Engineer: The target is a DUF3630 family protein from Gammaproteobacteria.

Target sequence: MSWMPISKDALENEIASQCKDISDEELAYFNKIRVPLESVKIERWGNTESGFVVAKVGATIIFYEDIEEGFEITELNEQGAISDYGASQFTLQQVINQLRASTS

Starting binder sequence: RNYMYKLLSPGERFDARIKLIHRMRRKGVPITKVFARAALAEFDDPERRAYLRAVLDDAIANQ

The predicted pose of the binder on its target:
Amino acid sequence: MSWMPISKDALENEIASQCKDISDEELAYFNKIRVPLESVKIERWGNTESGFVVAKVGATIIFYEDIEEGFEITELNEQGAISDYGASQFTLQQVINQLRASTS
Amino acid sequence: RNYMYKLLSPGERFDARIKLIHRMRRKGVPITKVFARAALAEFDDPERRAYLRAVLDDAIANQ
Repeated sequence: MSWMPISKDALENEIASQCKDISDEELAYFNKIRVPLESVKIERWGNTESGFVVAKVGATIIFYEDIEEGFEITELNEQGAISDYGASQFTLQQVINQLRASTS
Repeated sequence: RNYMYKLLSPGERFDARIKLIHRMRRKGVPITKVFARAALAEFDDPERRAYLRAVLDDAIANQ
């Protein structure tokens, strides 16, 4: 079985699913910061792969880590790539609330 | 730059790495020596390092 990155359509479905699990206030915030899914390079464990930016606030982004199946918060490096992030399974709700708290 | 990961306790980080390895195996994501070294470097507790080493060795041997 060969590894394949998540498709744009599959990620949109995952986001829609997780949006059902958050409050109206949380959803309003997410809708304010979300962007149309943007393809981005991910440098992970010695490889360059591709993924999607989901939301932006200034230099900070939310992206979906498709191996972990979780959302992450980071900043793009000087080459516009994702390279410095923790690998864990955070929900959309968790990253939205963390980002909202850090921007107050 | 690892805003969310910093919120995890050492035990939670350890659990996350074990789960990641199992997920990588299920998805067919290659577990490389680069990944293995990086994962082991995150932990200094000998028991956790020994357990993680065994999990990684098994994963590499059987992929």

Everything discussed here, structures and outcomes alike, is computed rather than measured: a model predicts each complex and judges its interface.

Real talk, is alanine in place of Arg23, on the binder's first helix, bad news for binding?

Analyst: No, it's neutral news: predicted binding stays about the same, and the working design is unchanged. In that design, the binder's Arg23 lies against the target's Glu68, Glu69 and Gln89, with a salt bridge to Glu68 and a hydrogen bond to Gln89. Ala23 gives all of that up and only just reaches the target's Ile67. Two contacts elsewhere also go, Leu7 on the target's Gln98 and Val34 on its Trp45. A charged arginine beside glutamates looks valuable on paper, but the model seems to give this one little weight.

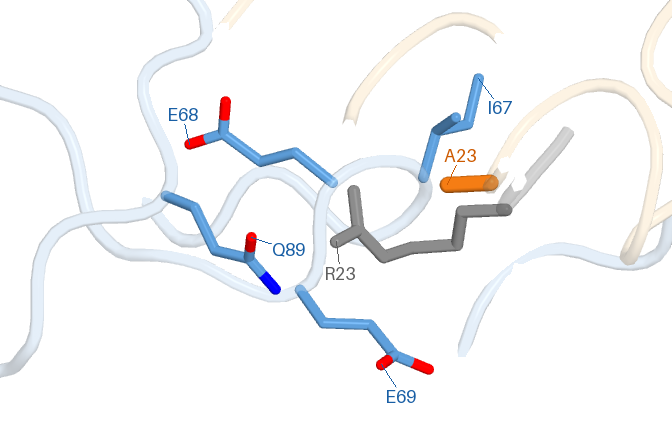
Alanine in place of the binder's Arg23, with the old side chain in gray, the new one in orange and the target's Ile67, Glu68, Glu69 and Gln89 in blue. Throughout, dashed lines are the polar contacts of just the one model drawn; the text goes by what most predictions agree on, which may be fewer bonds.

Engineer: For my report I need a short answer, if you would be so kind: what is the expected effect of a double mutant, lysine in place of Arg1 and isoleucine in place of Tyr5, on binding?

Analyst: Expected to diminish it, plainly, so neither substitution is kept. Both positions sit in the binder's leading loop. Arg1 forms a salt bridge with the target's Glu75, and Tyr5 rests on the target's Gly86. The model has no pose for the mutant that can be trusted, so its new contacts are unknown. Lysine keeps the positive charge, whereas isoleucine loses the aromatic ring, which may matter more. The two were changed together, though, so the blame can't be divided.

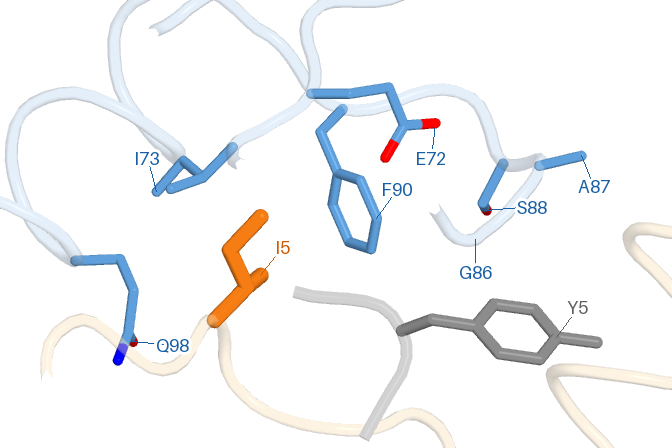
Isoleucine in place of the binder's Tyr5, laid onto the earlier design's pose, near the target's Glu72, Ile73, Gly86, Ala87, Ser88, Phe90 and Gln98.

Engineer: Does the mutant with tryptophan in place of Tyr5 and alanine in place of Lys27 bind the target more tightly than the working design does?

Analyst: No, far less tightly, by the prediction, and the working design stands. Tyr5 again starts out against the target's Gly86. Lys27, on the first helix, lies along the target's Trp3, Ile67 and Glu69 and forms a salt bridge with Glu69. Alanine is too short and has no charge, so it can't replace that salt bridge, which is one likely reason for the drop. What the larger ring at position 5 contributes can't be separated out, and the mutant's pose is too uncertain to help.

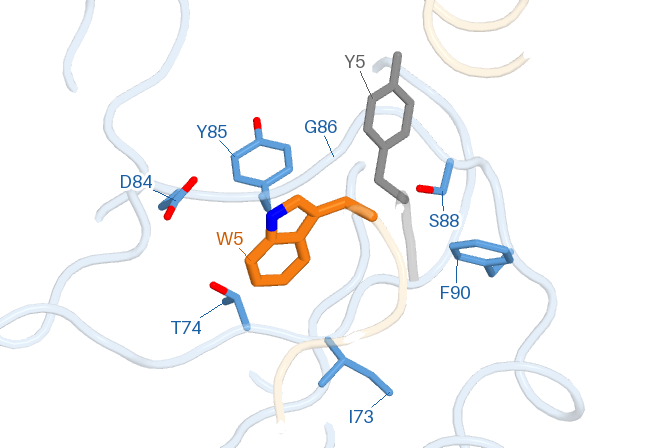
Tryptophan in place of the binder's Tyr5, near the target's Ile73, Thr74, Asp84, Tyr85, Gly86, Ser88 and Phe90.

Engineer: Would you expect leucine in place of Ala16, on the first helix, to loosen this binder's hold on the target?

Analyst: Yes, the predicted hold loosens, and Ala16 stays. That alanine makes only slight contact with the target's Ala87 and Ser88, so there is little to lose there. Leucine adds greasy bulk, and the model can't settle on a reliable pose for it. A side chain that is oily to its tip may simply suit this partly polar patch badly, though that is an inference.

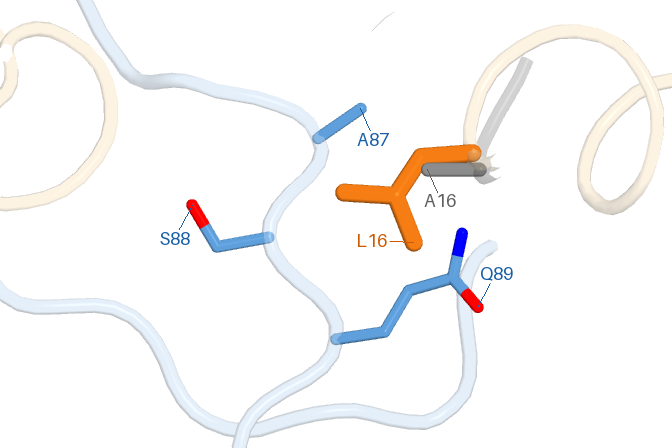
Leucine in place of the binder's Ala16, beside the target's Ala87, Ser88 and Gln89.

Engineer: Back to position 23. What happens to binding of the target when the binder carries tryptophan in place of Arg23?

Analyst: Binding probably deteriorates, and by a large margin, so arginine remains in the working design. The arginine's contacts with the target's Glu68, Glu69 and Gln89 are the ones described for the alanine mutant. Alanine also forfeits them, at no predicted cost, so their loss alone doesn't account for this result. The likelier problem is the tryptophan itself: a big, mostly greasy ring among charged and polar target residues. No dependable pose exists to confirm it.

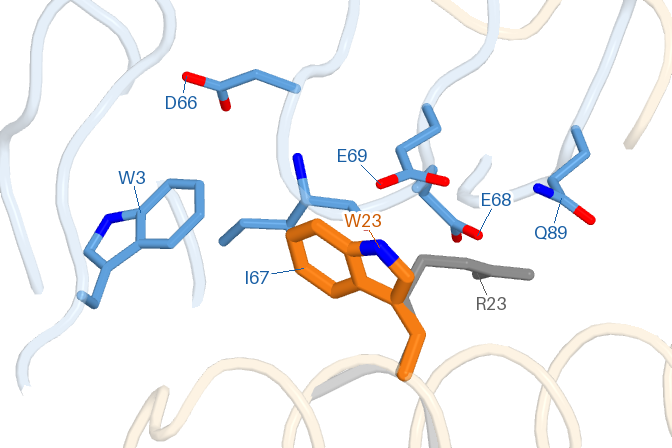
Tryptophan in place of the binder's Arg23, laid onto the earlier design's pose, near the target's Trp3, Asp66, Ile67, Glu68, Glu69 and Gln89.

Engineer: Is the mutant with alanine in place of Met4, in the leading loop, a weaker or stronger partner for the target?

Analyst: Apparently neither; the prediction comes out about level, and the working design keeps Met4. That is surprising from the contacts. Met4 nestles among the target's Ile73, Phe90, Gln94, Val95 and Gln98, while Ala4 makes only faint contact with Asp84, Tyr85 and Gly86. The binder also shifts in the modelled complex, and Tyr3, Tyr5 and Leu7 lose their contacts with the target's Thr74, Gly86 and Gln98. The contacts don't explain why so much can go at so little predicted cost.

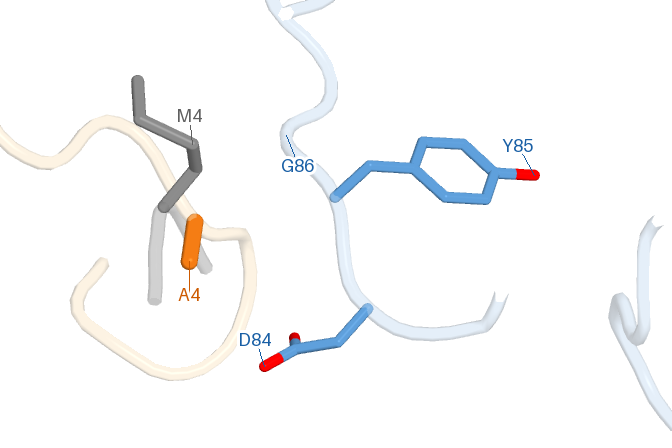
Alanine in place of the binder's Met4, with the old binder laid onto the new pose, near the target's Asp84, Tyr85 and Gly86.

Engineer: Real talk, is tyrosine in place of Arg23 bad news for binding?

Analyst: Yes, predicted binding suffers, though less severely than with tryptophan, and Arg23 is retained. Tyrosine has a hydroxyl group but no positive charge, so it can't rebuild the salt bridge to the target's Glu68. Since alanine can't either, and comes out level, the bulky ring is again the likelier culprit. The model offers no firm pose for this mutant.

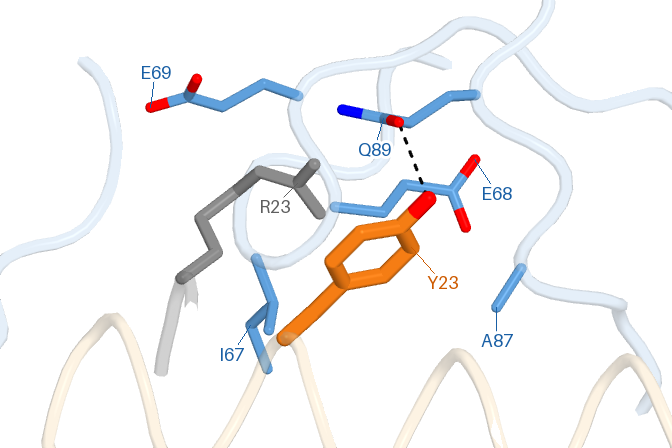
Tyrosine in place of the binder's Arg23, near the target's Ile67, Glu68, Glu69, Ala87 and Gln89.

Engineer: For my report, another short answer, please: what is the expected effect of alanine in place of Leu8, in the loop before the first helix, on binding?

Analyst: Expected to diminish it, so Leu8 stays. In the working design, Leu8 sits against the target's Phe90, a greasy side chain meeting a greasy ring. Alanine is still nonpolar but much smaller, and probably leaves part of that ring uncovered. The mutant's own contacts can't be read with any confidence.

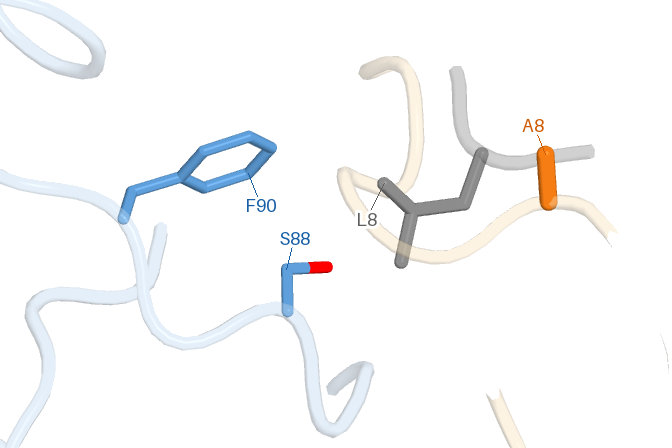
Alanine in place of the binder's Leu8, near the target's Ser88 and Phe90.

Engineer: Does the mutant with tyrosine in place of Leu8 and leucine in place of Val34 bind the target more tightly than the working design does?

Analyst: No, less tightly, according to the model, and both original residues remain. Leu8 covers the target's Phe90, while Val34, on the second helix, touches the target's Trp45. Leucine for valine is a mild change between greasy side chains; tyrosine for leucine brings in a larger, more polar one. That makes position 8 the easier suspect, but the pair isn't separated and the pose is unreliable.

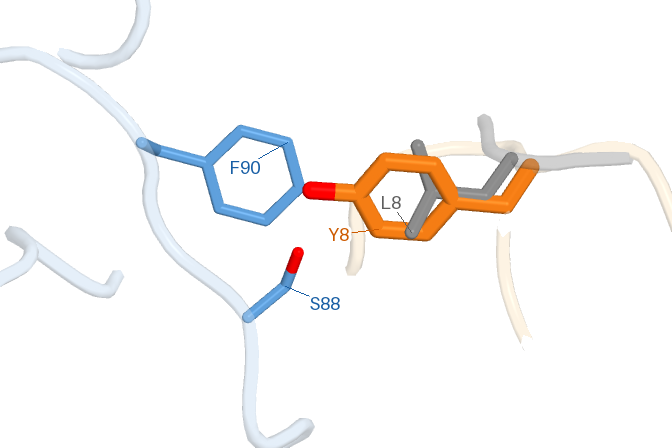
Tyrosine in place of the binder's Leu8, laid onto the earlier design's pose, near the target's Ser88 and Phe90.

Engineer: Would you expect phenylalanine in place of Tyr5, together with leucine in place of Phe35, to loosen this binder's hold on the target?

Analyst: Yes, the predicted hold loosens, and neither substitution is carried forward. Phenylalanine keeps the ring of Tyr5, which rests on the target's Gly86, and drops only the hydroxyl. Leucine removes the ring of Phe35, a second-helix residue that packs against the target's Trp45. Either loss could matter, and nothing here tells them apart, since the model places the mutant without confidence.

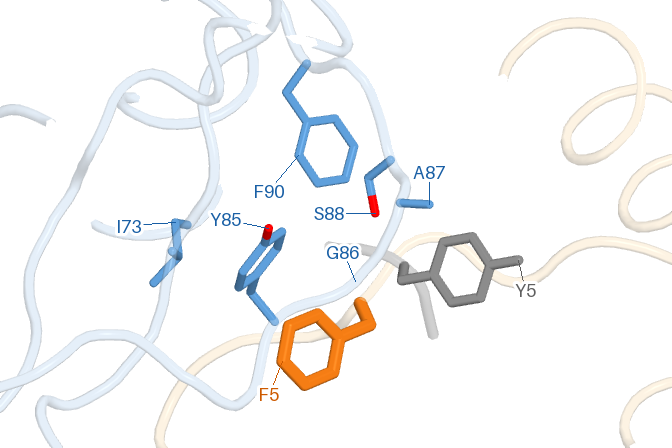
Phenylalanine in place of the binder's Tyr5, near the target's Ile73, Tyr85, Gly86, Ala87, Ser88 and Phe90.

Engineer: What happens to binding of the target when the binder carries lysine in place of Ala16?

Analyst: Binding probably improves, and Lys16 becomes part of the working design. Where Ala16 made only slight contact, Lys16 lies across the target's Ala87, Gln89 and Phe90, and its backbone hydrogen-bonds to Gln89. The binder's Asn2 also gains contacts with the target's Glu72, Thr74 and Asp84. There are losses: Tyr3 leaves Thr74, Arg17 gives up its hydrogen bond to the backbone of Ala87, and Arg23 its salt bridge with Glu68. Lysine pairs a long greasy stem with a charged tip, which may be why it suits this mixed patch when leucine does not.

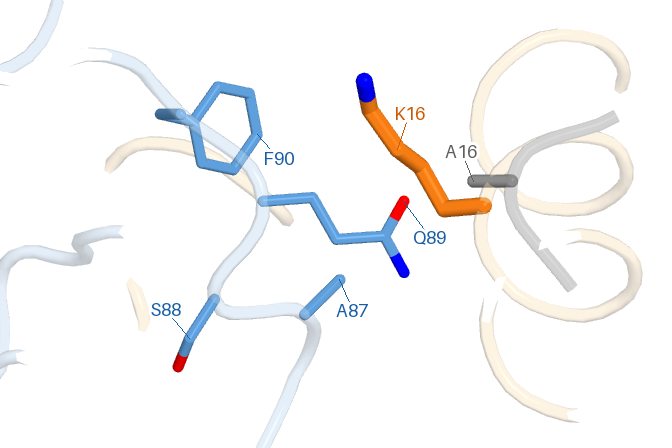
Lysine in place of the binder's Ala16, near the target's Ala87, Ser88, Gln89 and Phe90.

Engineer: With Lys16 in place, is the mutant with serine in place of Lys27 a weaker or stronger partner for the target?

Analyst: Weaker, it appears, and by a large predicted margin, so Lys27 stays. It runs along the target's Trp3, Ile67 and Glu69 and forms a salt bridge with Glu69. Serine is short and uncharged, so it probably can do neither job. This substitution stands alone, which makes the case for Lys27 firmer than the earlier double mutant with alanine could. The mutant's pose itself is not trustworthy.

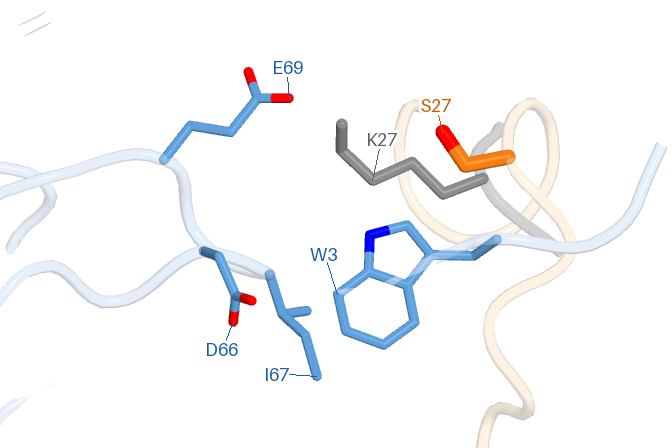
Serine in place of the binder's Lys27, near the target's Trp3, Asp66, Ile67 and Glu69.

Engineer: Real talk, is lysine in place of Arg26, also on the first helix, bad news for binding?

Analyst: Yes, predicted binding suffers badly, and Arg26 remains. Its contact is a salt bridge with the target's Glu69, the same glutamate that Lys27 engages. Lysine carries the same positive charge, so charge alone evidently doesn't satisfy the model here. The contacts don't show why arginine is so strongly preferred, and there is no solid pose of the mutant to consult.

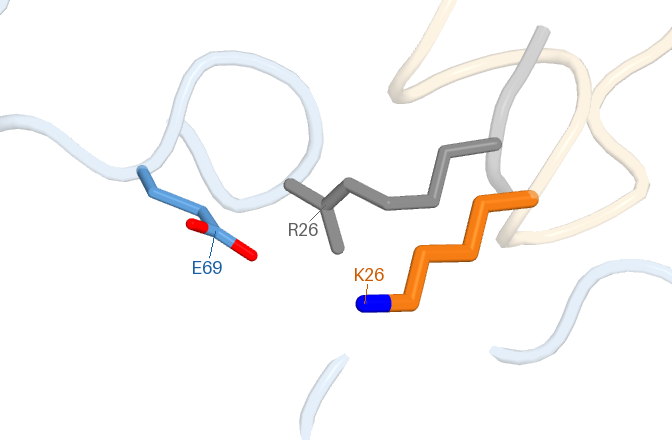
Lysine in place of the binder's Arg26, near the target's Glu69.

Engineer: A short answer for the report again, if you would: what is the expected effect of histidine in place of Tyr5 combined with glutamate in place of Arg26?

Analyst: Expected to diminish binding greatly, so the working design is unchanged. In it, Tyr5 now packs on the target's Gly86 and Ala87, and its backbone hydrogen-bonds to Glu72. Arg26 holds its salt bridge with the target's Glu69. Glutamate reverses that charge, setting negative against negative, which is a likely source of trouble. Histidine's share is unknown, as the two arrive together and the predicted pose is unclear.

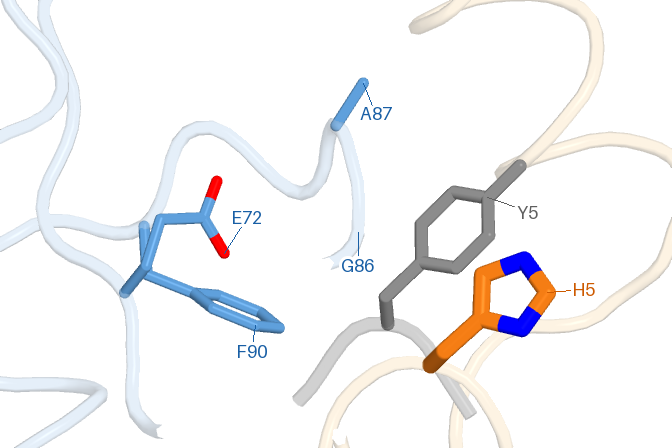
Histidine in place of the binder's Tyr5, near the target's Glu72, Gly86, Ala87 and Phe90.

Engineer: Does the mutant with serine in place of Gly28, in the loop after the first helix, bind the target more tightly than the working design does?

Analyst: No, far less tightly, the model predicts, and Gly28 is kept. The contacts can't explain this, because Gly28 only grazes the target's Met1. A plausible reason lies within the binder: glycine has no side chain and can take up backbone shapes that serine can't easily match. With no confident model of the mutant, that remains a guess.

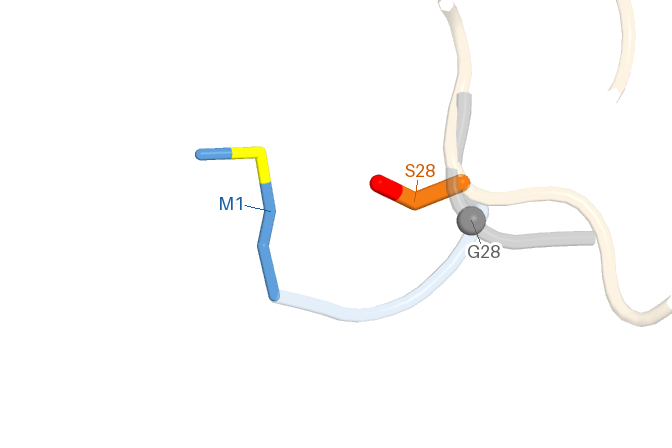
Serine in place of the binder's Gly28, near the target's Met1.

Engineer: Would you expect asparagine in place of Arg23, together with isoleucine in place of Val34, to loosen this binder's hold on the target?

Analyst: No, the prediction is that it tightens it, and by a wide margin. Both substitutions join Lys16 in the working design. Arg23 had been packing on the target's Glu68 and Glu69, with a salt bridge to Glu69. Asn23 exchanges that for a side-chain hydrogen bond to the backbone of the target's Ile67. Ile34 stays on the target's Trp45, as Val34 did. Elsewhere, Asn2 loses its hydrogen bonds to Thr74 and Asp84, and Arg17 leaves Trp45. A small polar side chain may suit position 23 better than a large ring, but the gain belongs to the pair; neither substitution is tested alone.

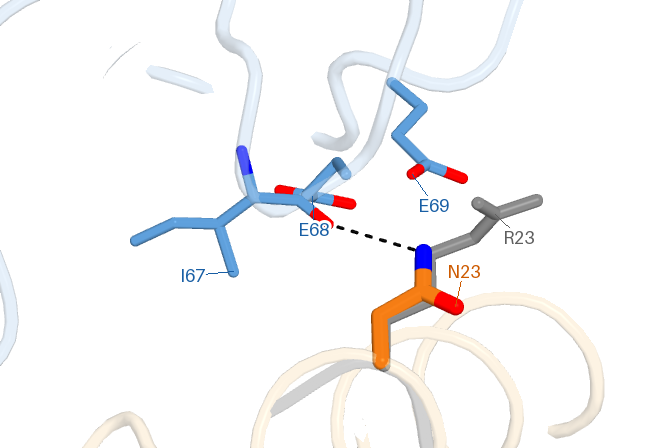
Asparagine in place of the binder's Arg23, near the target's Ile67, Glu68 and Glu69.

Engineer: Now that the working design carries Lys16, Asn23 and Ile34, what happens to binding of the target when tryptophan takes the place of Phe35?

Analyst: Binding probably deteriorates sharply, so Phe35 stays. Trp35 still packs on the target's Trp45, and Lys16 and Asn23 even pick up extra contacts with Ser88 and Glu68. Against that, Met4 loses its backbone hydrogen bond to the target's Glu72 and its packing on Glu72 and Gln94. The larger ring may crowd the space that phenylalanine fills, though the contact changes alone hardly account for so large a drop.

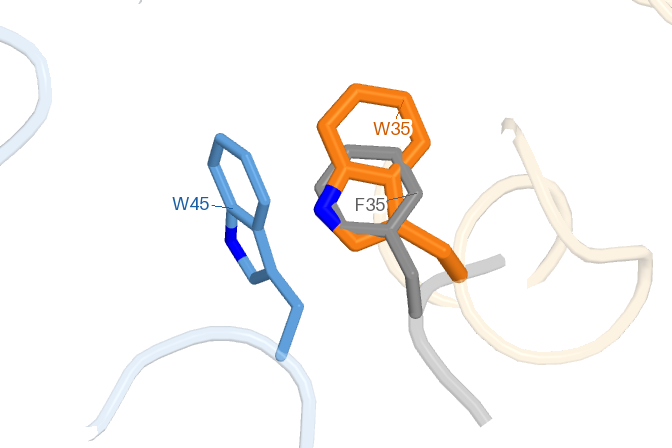
Tryptophan in place of the binder's Phe35, near the target's Trp45.

Engineer: Is the mutant with glutamine in place of Lys16 and asparagine in place of Leu20 a weaker or stronger partner for the target?

Analyst: Weaker, it appears, and by a large predicted margin; neither substitution is adopted. Lys16 covers the target's Ala87, Gln89 and Phe90, with its backbone hydrogen-bonded to Gln89. Leu20, one turn along the helix, packs on the target's Trp45 and Glu68. Asparagine puts a polar group where a greasy one met Trp45, and glutamine gives up lysine's charge. Either could hurt, and without a reliable pose they can't be ranked.

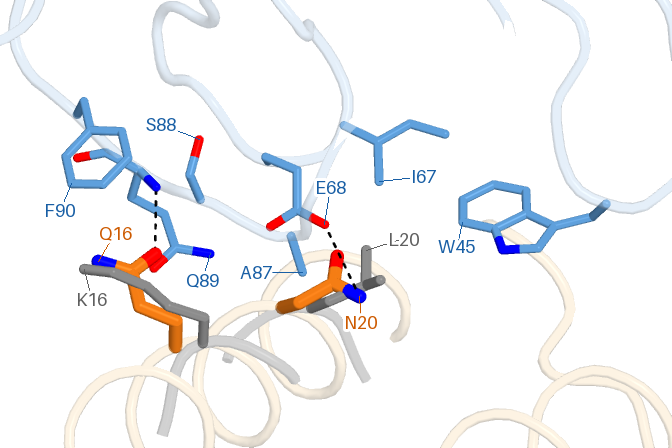
Glutamine in place of the binder's Lys16 and asparagine in place of its Leu20, near the target's Trp45, Ile67, Glu68, Ala87, Ser88, Gln89 and Phe90.

Engineer: Which design comes out best overall, then?

Analyst: The one carrying lysine at 16, asparagine at 23 and isoleucine at 34. It is predicted to bind far better than the starting design, with a confidently modelled interface. Whether it binds in reality is unknown.

Best design sequence: RNYMYKLLSPGERFDKRIKLIHNMRRKGVPITKIFARAALAEFDDPERRAYLRAVLDDAIANQ

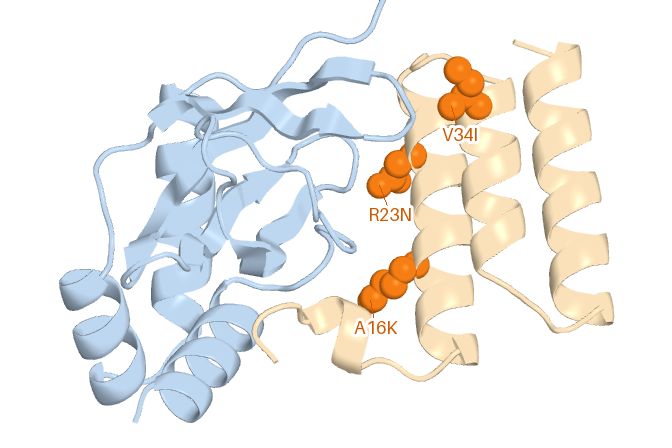
The whole final complex, with the target in pale blue, the binder in pale orange and the side chains that differ from the start as orange spheres.

Engineer: What does this target want from a binder?

Analyst: The predictions favor three things. The first is positive charge facing the target's Glu69. Lys27 and Arg26 both supply it, and single substitutions at either are predicted to be very costly. Position 27 wants a long, charged side chain, and position 26 wants arginine specifically, since even lysine falls far short.

The second is greasy cover for the target's aromatic residues. Leu8 belongs on Phe90, where alanine alone is predicted to be worse. Phe35 belongs on Trp45, where tryptophan alone is much worse. Leu20 and a branched greasy residue at 34 also face Trp45, but their evidence comes only from double mutants. So does that for Tyr5, beside Gly86 and Ala87: every replacement tried there accompanies a predicted loss, yet never by itself.

The third is the right character at the edges. Position 16 favors lysine over alanine, and alanine over leucine. Position 23 tolerates alanine and does well with asparagine, at least alongside Ile34, but large aromatic rings there are best avoided. Gly28 is best left alone, though it hardly touches the target.

A long contact list is not a reliable guide, either. Met4 touches five target residues in the starting design, yet alanine there is predicted to cost almost nothing, while Arg26 makes a single salt bridge and seems hard to replace.